Minibinder variants against a 4-oxalocrotonate tautomerase-like protein

The target is a 4-oxalocrotonate tautomerase-like protein from Burkholderiaceae.

Target sequence: MFSDIAAGRHFMGGKRIATNQIFVHGHIRAGRSPEQKARLLADIVQSLQRITGLEKRFLWVYISELPPANMIEYGQVLPHPGAEQEWFDALTEVDRAYLLQLKGD

Starting binder sequence: QRSEEIDAALSKKRLTVPVSGGRTNVYELLSRRRAKDGTITFNFRLAYANASDDDEDSPPATLQIIVLNQ

The two are predicted to dock like this:
């Protein structure tokens, strides 16, 4: 009976089998403080750890910042941070209604 | 094996992502693709975020999640 685990890339224990790595890339609006971004990243890691069951060491999370003027979502150029309510209030009724329906289902 | 469990956890039309404060964000799955080497790539867009008065809760607009085989 052969069991050669000393040579190649074979590692002991269940961790070798459970060592999927997950790379996450997301985009956010620019304009947040370093502290805000650190909290965001920590929240993403914690959330993905809950969803995937992986230890944090197997999670890689990269966030790219974009000027809001370079982002269009649901046909709308995004507001600067802090201008969200004014932006929302300026939407057409149809566009606002569409965004509101997404939250429920 | 582990890839299958992670795939099942992420393969949702709407992925609920918990955030601080007991709130959740909802992401819509745009695509899921499995490569020949077993890598699985998910692309999500934000479908709903809690519109709090604090823009610190603004989550990423998109998430690409790549599950590497081993």
């Amino acid at each position: 009976m052969f069991s050669d685990i000393a040579a190649g890339r074979h590692f002991m224990g269940g961790k070798r089998i459970a060592t999927n790595q997950i790379f996450v890339h997301g985009h956010i609006r620019a304009g947040r403080s370093p502290e805000q971004k650190a909290r965001l990243l920590a929240d993403i890691v914690q959330s993905l750890q809950r969803i995937t069951g992986l230890e944090k060491r197997f999670l890689w999370v990269y966030i790219s910042e974009l000027p809001p003027a370079n982002m269009i979502e649901y046909g709308q150029v995004l507001p600067h941070p802090g201008a969200e309510q004014e932006w929302f209030d300026a939407l057409t009724e149809v566009d606002r209604a569409y965004l509101l329906q997404l939250k429920g289902d | 094996q582990r890839s299958e469990e992670i795939d099942a956890a992420l393969s949702k039309k709407r992925l609920t992502v918990p955030v601080s404060g007991g709130r959740t964000n909802v992401y819509e799955l745009l695509s899921r693709r499995r490569a020949k080497d077993g890598t699985i790539t998910f692309n999500f867009r934000l479908a709903y975020a809690n519109a709090s008065d604090d823009d610190e809760d603004s989550p990423p607009a998109t998430l690409q999640i790549i599950v590497l085989n081993q």

All structures and binding changes here are a computational model's predictions, not measurements.

The first variant puts tyrosine in place of Leu10, in the binder's helix, and aspartate in place of Glu56, in a loop. Predicted binding falls far below that of the starting design, which remains the best design so far. Leu10 only grazes target Ile51, while Glu56 lies against target Gln36 and hydrogen bonds to it. The variant has no reliable pose. Tyrosine may be too bulky or aspartate too short, but their effects cannot be separated.

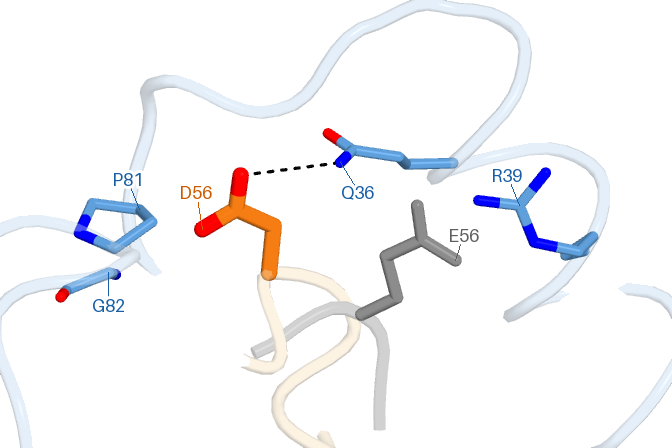
Aspartate in place of binder Glu56 near target Gln36 and Arg39, with the old side chain gray, the new one orange and target residues blue. Here and below, any dashes link polar atoms that lie close in one sampled model; the text counts only contacts that most of the models share.

Binding is evaluated for leucine in place of Val17, in the binder's first strand, and methionine in place of Leu46, in its third. The pair is predicted to neither help nor hurt, and is not kept. Leu17 rests against target Ser47, which valine only brushes, while Met46 loses a faint contact with target Tyr74. Elsewhere, new hydrogen bonds to target Asp43 and Thr19 may offset lost packing on target Lys103.

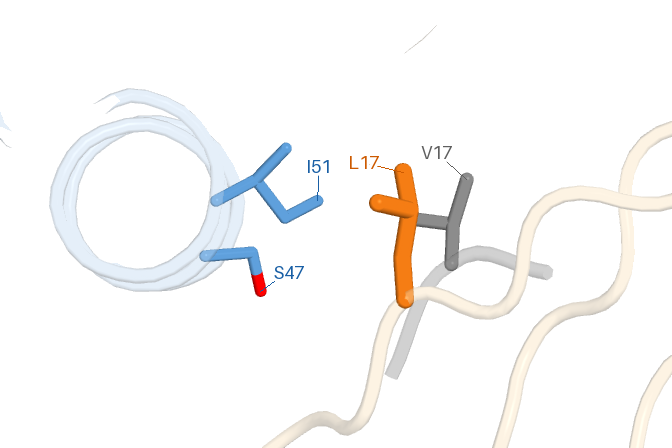
Leucine in place of binder Val17, with target Ser47 and Ile51.

With aspartate in place of Ser3 and arginine in place of Ala9, both in the binder's helix, predicted binding falls, and the starting design stays. Ser3 hydrogen bonds to target Asn20 through both backbone and side chain, whereas aspartate keeps only the backbone bond. Arg9 still packs against target Ile51 and adds a hydrogen bond to its backbone. The loss at Asn20 may outweigh that gain.

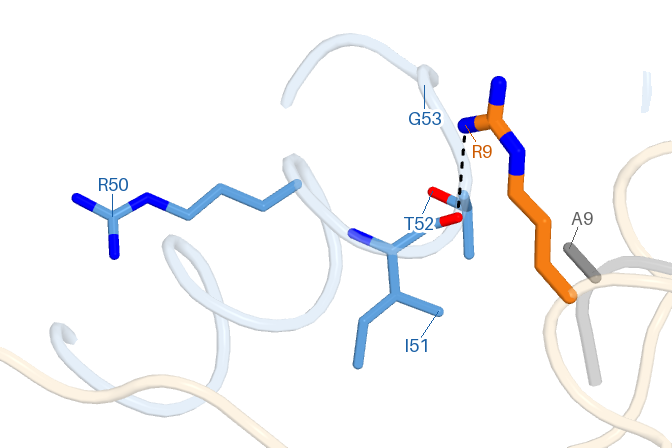
Arginine in place of binder Ala9, beside target Arg50, Ile51, Thr52 and Gly53.

What arginine in place of Ser20 and glutamine in place of Val67 do, basically, is reduce predicted binding, so neither is kept. In the binder's first strand, Arg20 turns a hydrogen bond with target Asp43 into a salt bridge. In the fourth, valine sits against target Asn20 and Ile22, but glutamine holds only Ile22. Binder Ser3 also loses its bonds to Asn20, and binder Ile6 leaves Ile22. A polar side chain may unsettle this cluster more than the salt bridge can repay.

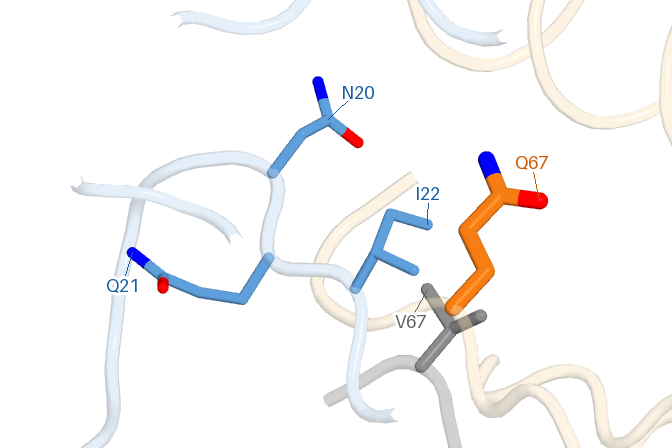
Glutamine in place of binder Val67, with target Asn20, Gln21 and Ile22.

What happens with alanine in place of Leu10 and phenylalanine in place of Tyr48 is that predicted binding goes down sharply, and both are dropped. Leu10 is barely in reach of target Ile51, and Tyr48, in the binder's third strand, leans on target Lys103. The model cannot place this variant with confidence. One mutation removes hydrophobic bulk and the other a hydroxyl, but the modest original contacts do not explain so large a loss.

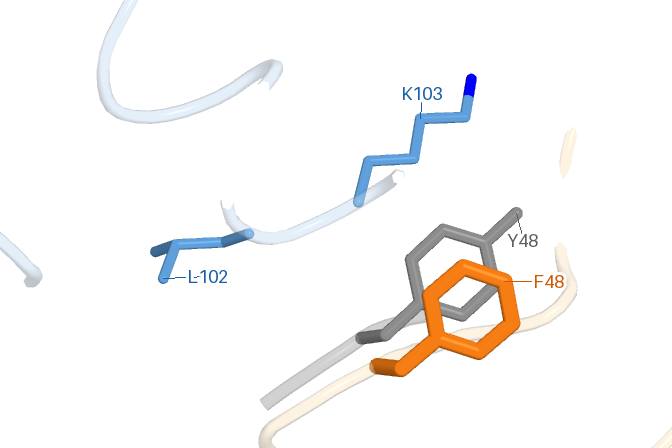
Phenylalanine in place of binder Tyr48, near target Leu102 and Lys103.

For alanine in place of Phe44, in the binder's third strand, and phenylalanine in place of Pro59, in the loop after it, the predicted effect is favorable. This becomes the best design so far, and both mutations carry forward. Position 44 has no lasting target contact before or after. Pro59 only skims the target, whereas the larger phenylalanine packs against target Arg32 and Leu40. The pose also shifts: binder Leu10 settles on target Ile51 and Thr52, and binder Leu15 on Ile51, while some contacts, including that with target Lys103, disappear. Better hydrophobic packing is a plausible reason, though either mutation could drive the shift.

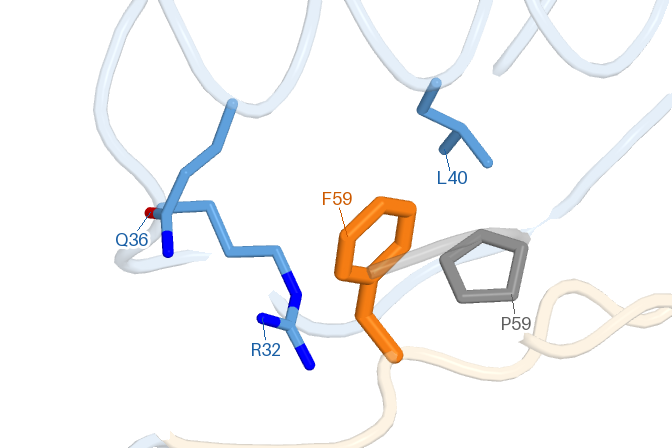
Phenylalanine in place of binder Pro59, with target Arg32, Gln36 and Leu40 and the old binder laid onto the new pose.

Next come methionine in place of Val17 and tryptophan in place of Arg23, in the binder's first and second strands. They hurt predicted binding and are discarded. In the shifted pose, Val17 touches target Ser47, Arg50 and Ile51, and methionine lets go of Arg50. Arg23 forms a salt bridge with target Asp43 despite lying against the like-charged target Arg39, while tryptophan makes no stable contact. Losing that charge pair probably contributes.

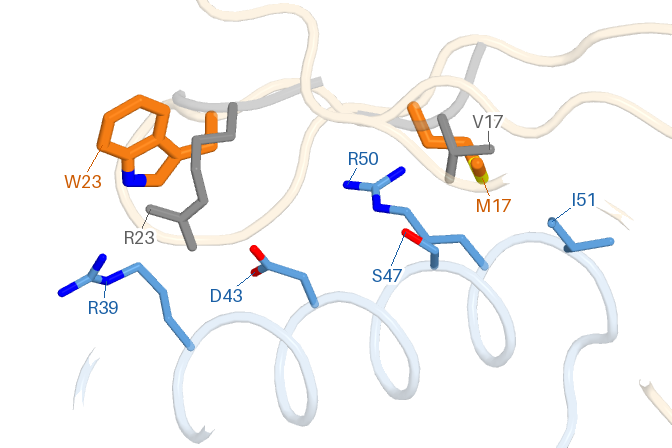
Methionine in place of binder Val17 and tryptophan in place of binder Arg23, with target Arg39, Asp43, Ser47, Arg50 and Ile51.

The model evaluates aspartate in place of Asn25, in the binder's second strand, and tyrosine in place of Phe59. They hurt predicted binding, leaving the best design so far unchanged. Asp25 preserves the hydrogen bond to target Ser47 but brings a negative charge close to target Asp43. Tyr59 stays on target Arg32 and trades Leu40 for target Pro81, Gly82 and Glu84. Charge repulsion is a likely cost, as are hydrogen bonds lost from binder Arg2 and Ser3.

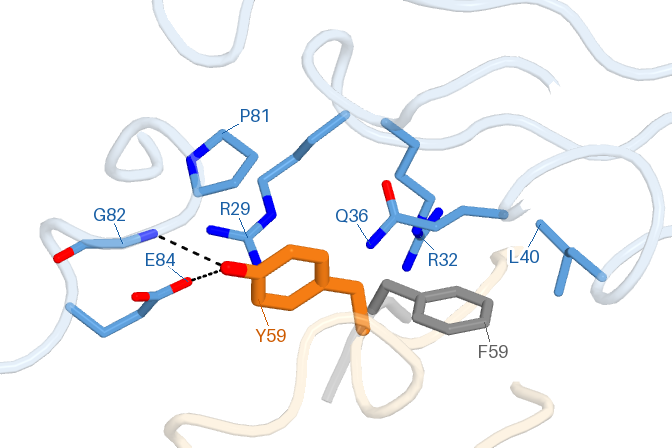
Tyrosine in place of binder Phe59, among target Arg32, Leu40, Pro81, Gly82 and Glu84.

With isoleucine in place of Leu68 and leucine in place of Gln70, in the binder's tail, predicted binding stays level, and neither is adopted. Ile68 keeps the backbone bonds to target Asn20 and Gln21, which need no particular side chain, and packs against Gln21 as well as target Phe23. Leu70 lies on target Ala18 and Thr19, which glutamine hardly reaches. The added packing brings no evident benefit, perhaps because binder Ser3 loses its backbone bond to Asn20.

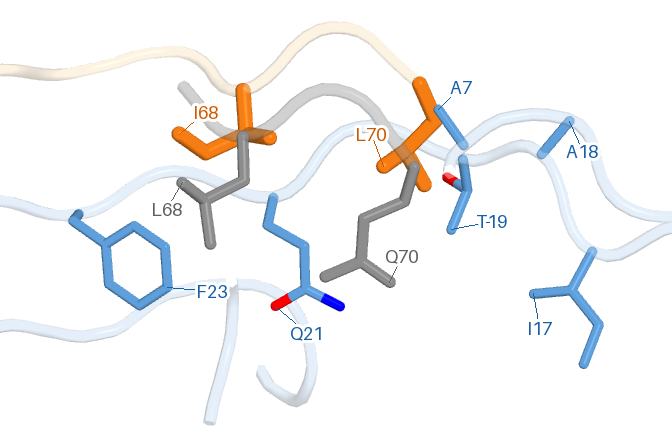
Isoleucine in place of binder Leu68 and leucine in place of binder Gln70, with target Ala18, Thr19, Gln21 and Phe23.

Tyrosine in place of Leu46 and phenylalanine in place of Leu63, in the binder's third and fourth strands, basically leave predicted binding as it is and are not retained. Both leucines contact target Ile44, and so do both rings. Tyr46 exchanges target Ser47 for Leu40, while Phe63 keeps target Val24 and adds Gly26. Binder Phe59 moves from target Arg32 and Leu40 toward Arg29, Pro79 and Glu84. This patch seems to accept aromatic rings without rewarding them.

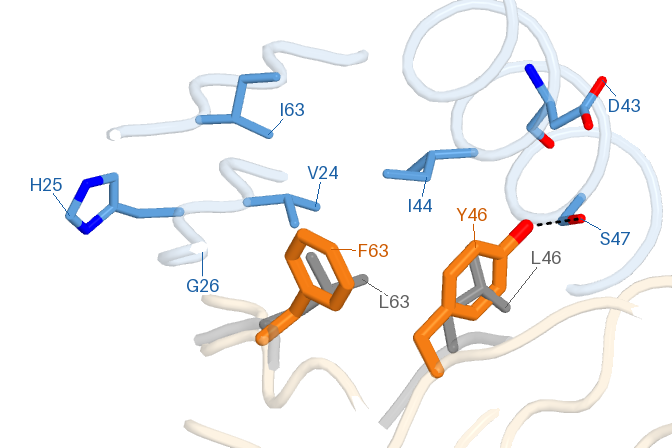
Phenylalanine in place of binder Leu63 and tyrosine in place of binder Leu46, with target Val24, Gly26, Ile44 and Ser47.

What happens with phenylalanine in place of Ile65 and tryptophan in place of Ile66, both in the binder's fourth strand, is that predicted binding drops steeply, and they are set aside. Phe65 reaches past target Val24 to Leu48. Trp66 keeps the backbone pairing with target Phe23 and adds packing on Phe23 and His25. However, binder Leu15 and Tyr27 both come off target Ile51, and binder Ser3 loses a bond to target Asn20. The extra bulk may lever the binder away from the target's helix.

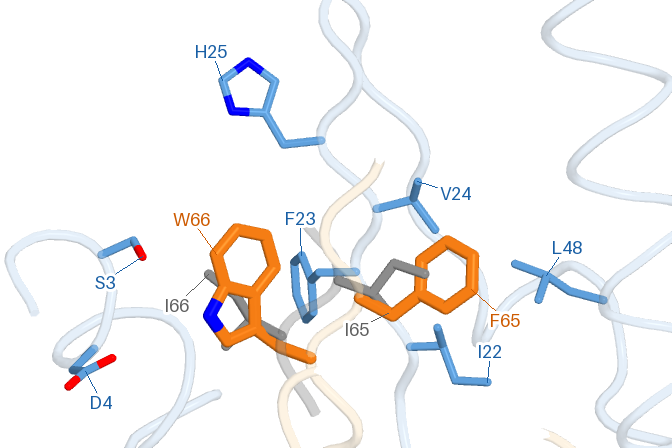
Phenylalanine in place of binder Ile65 and tryptophan in place of binder Ile66, with target Phe23, Val24, His25 and Leu48.

For threonine in place of Ile6, in the binder's helix, and aspartate in place of Leu15, in its first strand, the predicted effect is strongly unfavorable, and neither goes forward. Ile6 nestles against target Asn20, Thr52 and Leu54, and Leu15 covers target Ile51. No dependable pose emerges for the variant. Both mutations put polar groups on a largely hydrophobic patch, where burying them is probably costly.

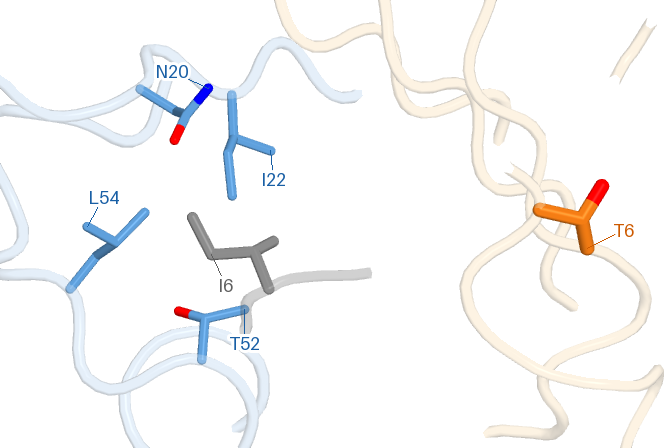
Threonine in place of binder Ile6, with target Asn20, Ile22, Thr52 and Leu54 and the variant laid onto the earlier design's pose.

Consider glutamine in place of Pro60, in the loop before the binder's fourth strand, and isoleucine in place of Leu63. They do not appreciably change predicted binding and are not kept. Proline only brushes target His27 and Ile28, so little is lost when glutamine makes no regular contact. Ile63 stays on target Val24 and exchanges Ile44 for Gly26, again suggesting that this site accepts different hydrophobic shapes.

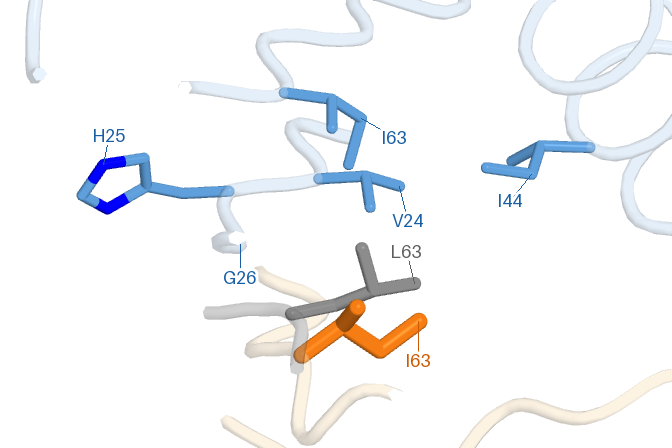
Isoleucine in place of binder Leu63, with target Val24, Gly26 and Ile44.

Binding is evaluated for phenylalanine in place of Leu10 and histidine in place of Leu63, which are predicted to hurt it and are dropped. Phe10 retains target Ile51 but not Thr52. His63 touches target Val24 and Gly26, just as isoleucine does, so its polarity may matter more than its contacts. Binder Arg2 and Ser3 also lose hydrogen bonds to target Gly53 and Asn20, respectively, and this variant alone cannot show which mutation is responsible.

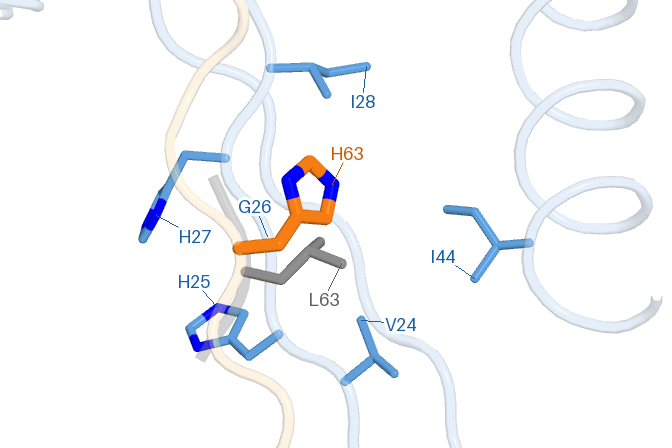
Histidine in place of binder Leu63, with target Val24, Gly26 and Ile44.

With leucine in place of Pro18, in the binder's first strand, and proline back in place of Phe59, predicted binding falls, and the best design so far stands. The backbone hydrogen bond from position 18 moves from target Arg50 to Ser47. Pro59 gives up target Arg32 and Leu40, although binder Pro60 takes over Leu40. The pose shifts, pulling binder Leu10 and Val17 off target Ile51. This fits a role for Phe59 in seating the binder, though Leu18 may also contribute.

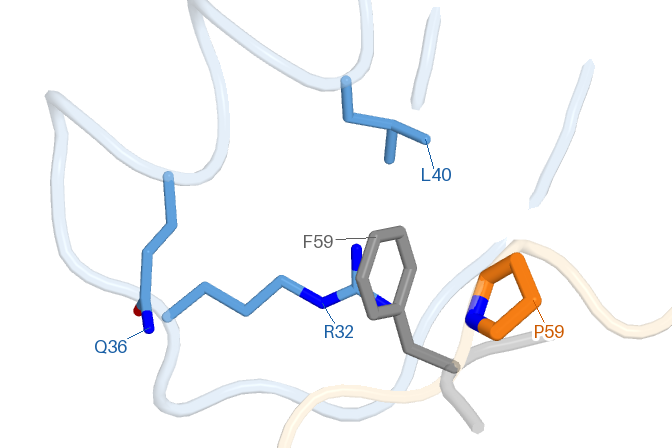
Proline in place of binder Phe59, with target Arg32, Gln36 and Leu40.

What methionine in place of Leu30 and tyrosine in place of Ala47 do, in the binder's second and third strands, is boost predicted binding. Both carry forward into a new best design so far. Their own contacts explain little, since Met30 only grazes target Tyr74 and Tyr47, like alanine, has no persistent target contact. Nearby, binder Asn25, Tyr27 and Tyr48 gain packing on target Ser47, Leu48 and Leu40, respectively, while binder Phe59 leaves Leu40. The benefit may come indirectly, through how the binder's sheet sits.

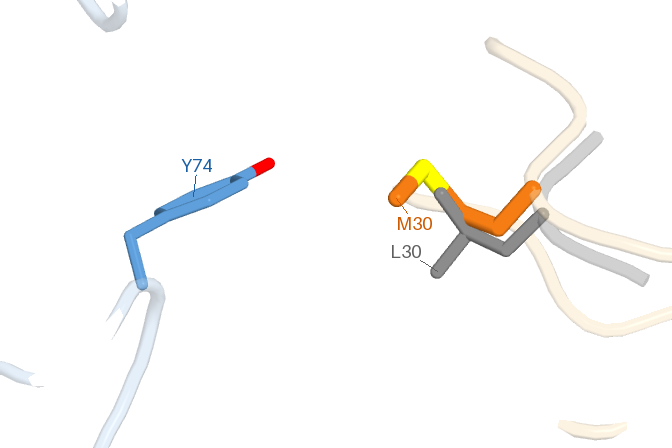
Methionine in place of binder Leu30, near target Tyr74.

What happens with phenylalanine in place of Leu10 and serine in place of Pro60 is that predicted binding stays put, so neither is taken up. Phe10 again holds target Ile51 without Thr52, and Ser60, like proline, stays at the fringe near target Ile28. Some packing elsewhere, including binder Tyr48 on target Leu40, goes at no clear cost. Since Phe10 is tolerated here, His63 is the likelier cause of the earlier decline with Phe10.

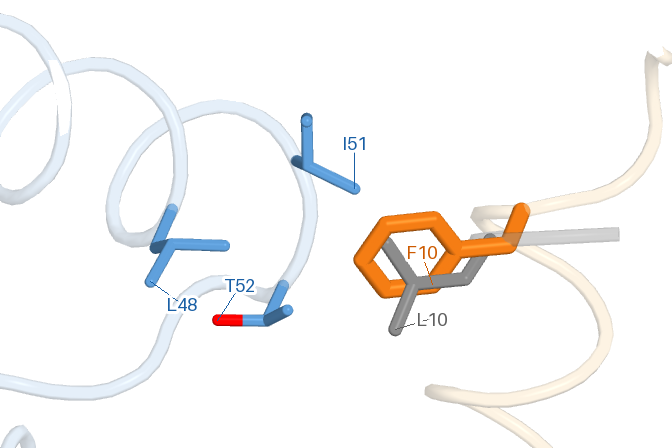
Phenylalanine in place of binder Leu10, with target Leu48, Ile51 and Thr52.

The best design overall has methionine in place of Leu30, alanine in place of Phe44, tyrosine in place of Ala47 and phenylalanine in place of Pro59. Its interface is modelled confidently, and its predicted binding is far better than that of the starting design.

Final binder sequence: QRSEEIDAALSKKRLTVPVSGGRTNVYELMSRRRAKDGTITFNARLYYANASDDDEDSFPATLQIIVLNQ

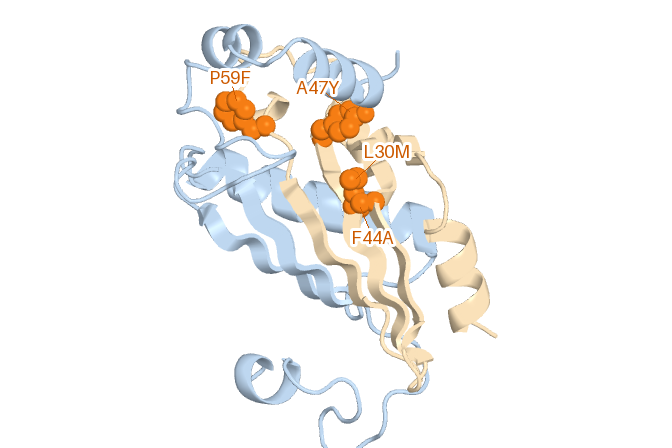
The final complex, with the target pale blue, the binder pale orange and side chains that differ from the start as orange spheres.

The predictions favor a binder that pairs with the target's exposed strand while covering the neighboring helix. Binder positions 62, 64, 66 and 68 bond through their backbones to target His27, His25, Phe23 and Gln21. Between them, hydrophobic side chains suit positions 63, 65 and 67, against target Val24 and Ile22, and position 63 accepts leucine, isoleucine or phenylalanine. Binder Ile6, Leu10, Leu15 and Val17 supply hydrophobic cover for target Ile51, Thr52 and Leu54, and Phe59 supplies a ring in the loop near target Arg29 and Arg32. The favored polar contacts are binder Ser3 with target Asn20, binder Arg23 with target Asp43, and binder Asn25 and Tyr27 with target Ser47. Binder positions 60 and 70 appear flexible in what they accept.

Because every variant pairs mutations, the cautions are inferences. The predictions disfavor polar side chains at binder positions 6, 15, 63 and 67, large rings at 65 and 66 together, and negative charge beside target Asp43. Variants with tyrosine or alanine at binder position 10 also fare badly. Added local contacts do not seem to pay when they come with a looser hold on target Asn20 and Ile51.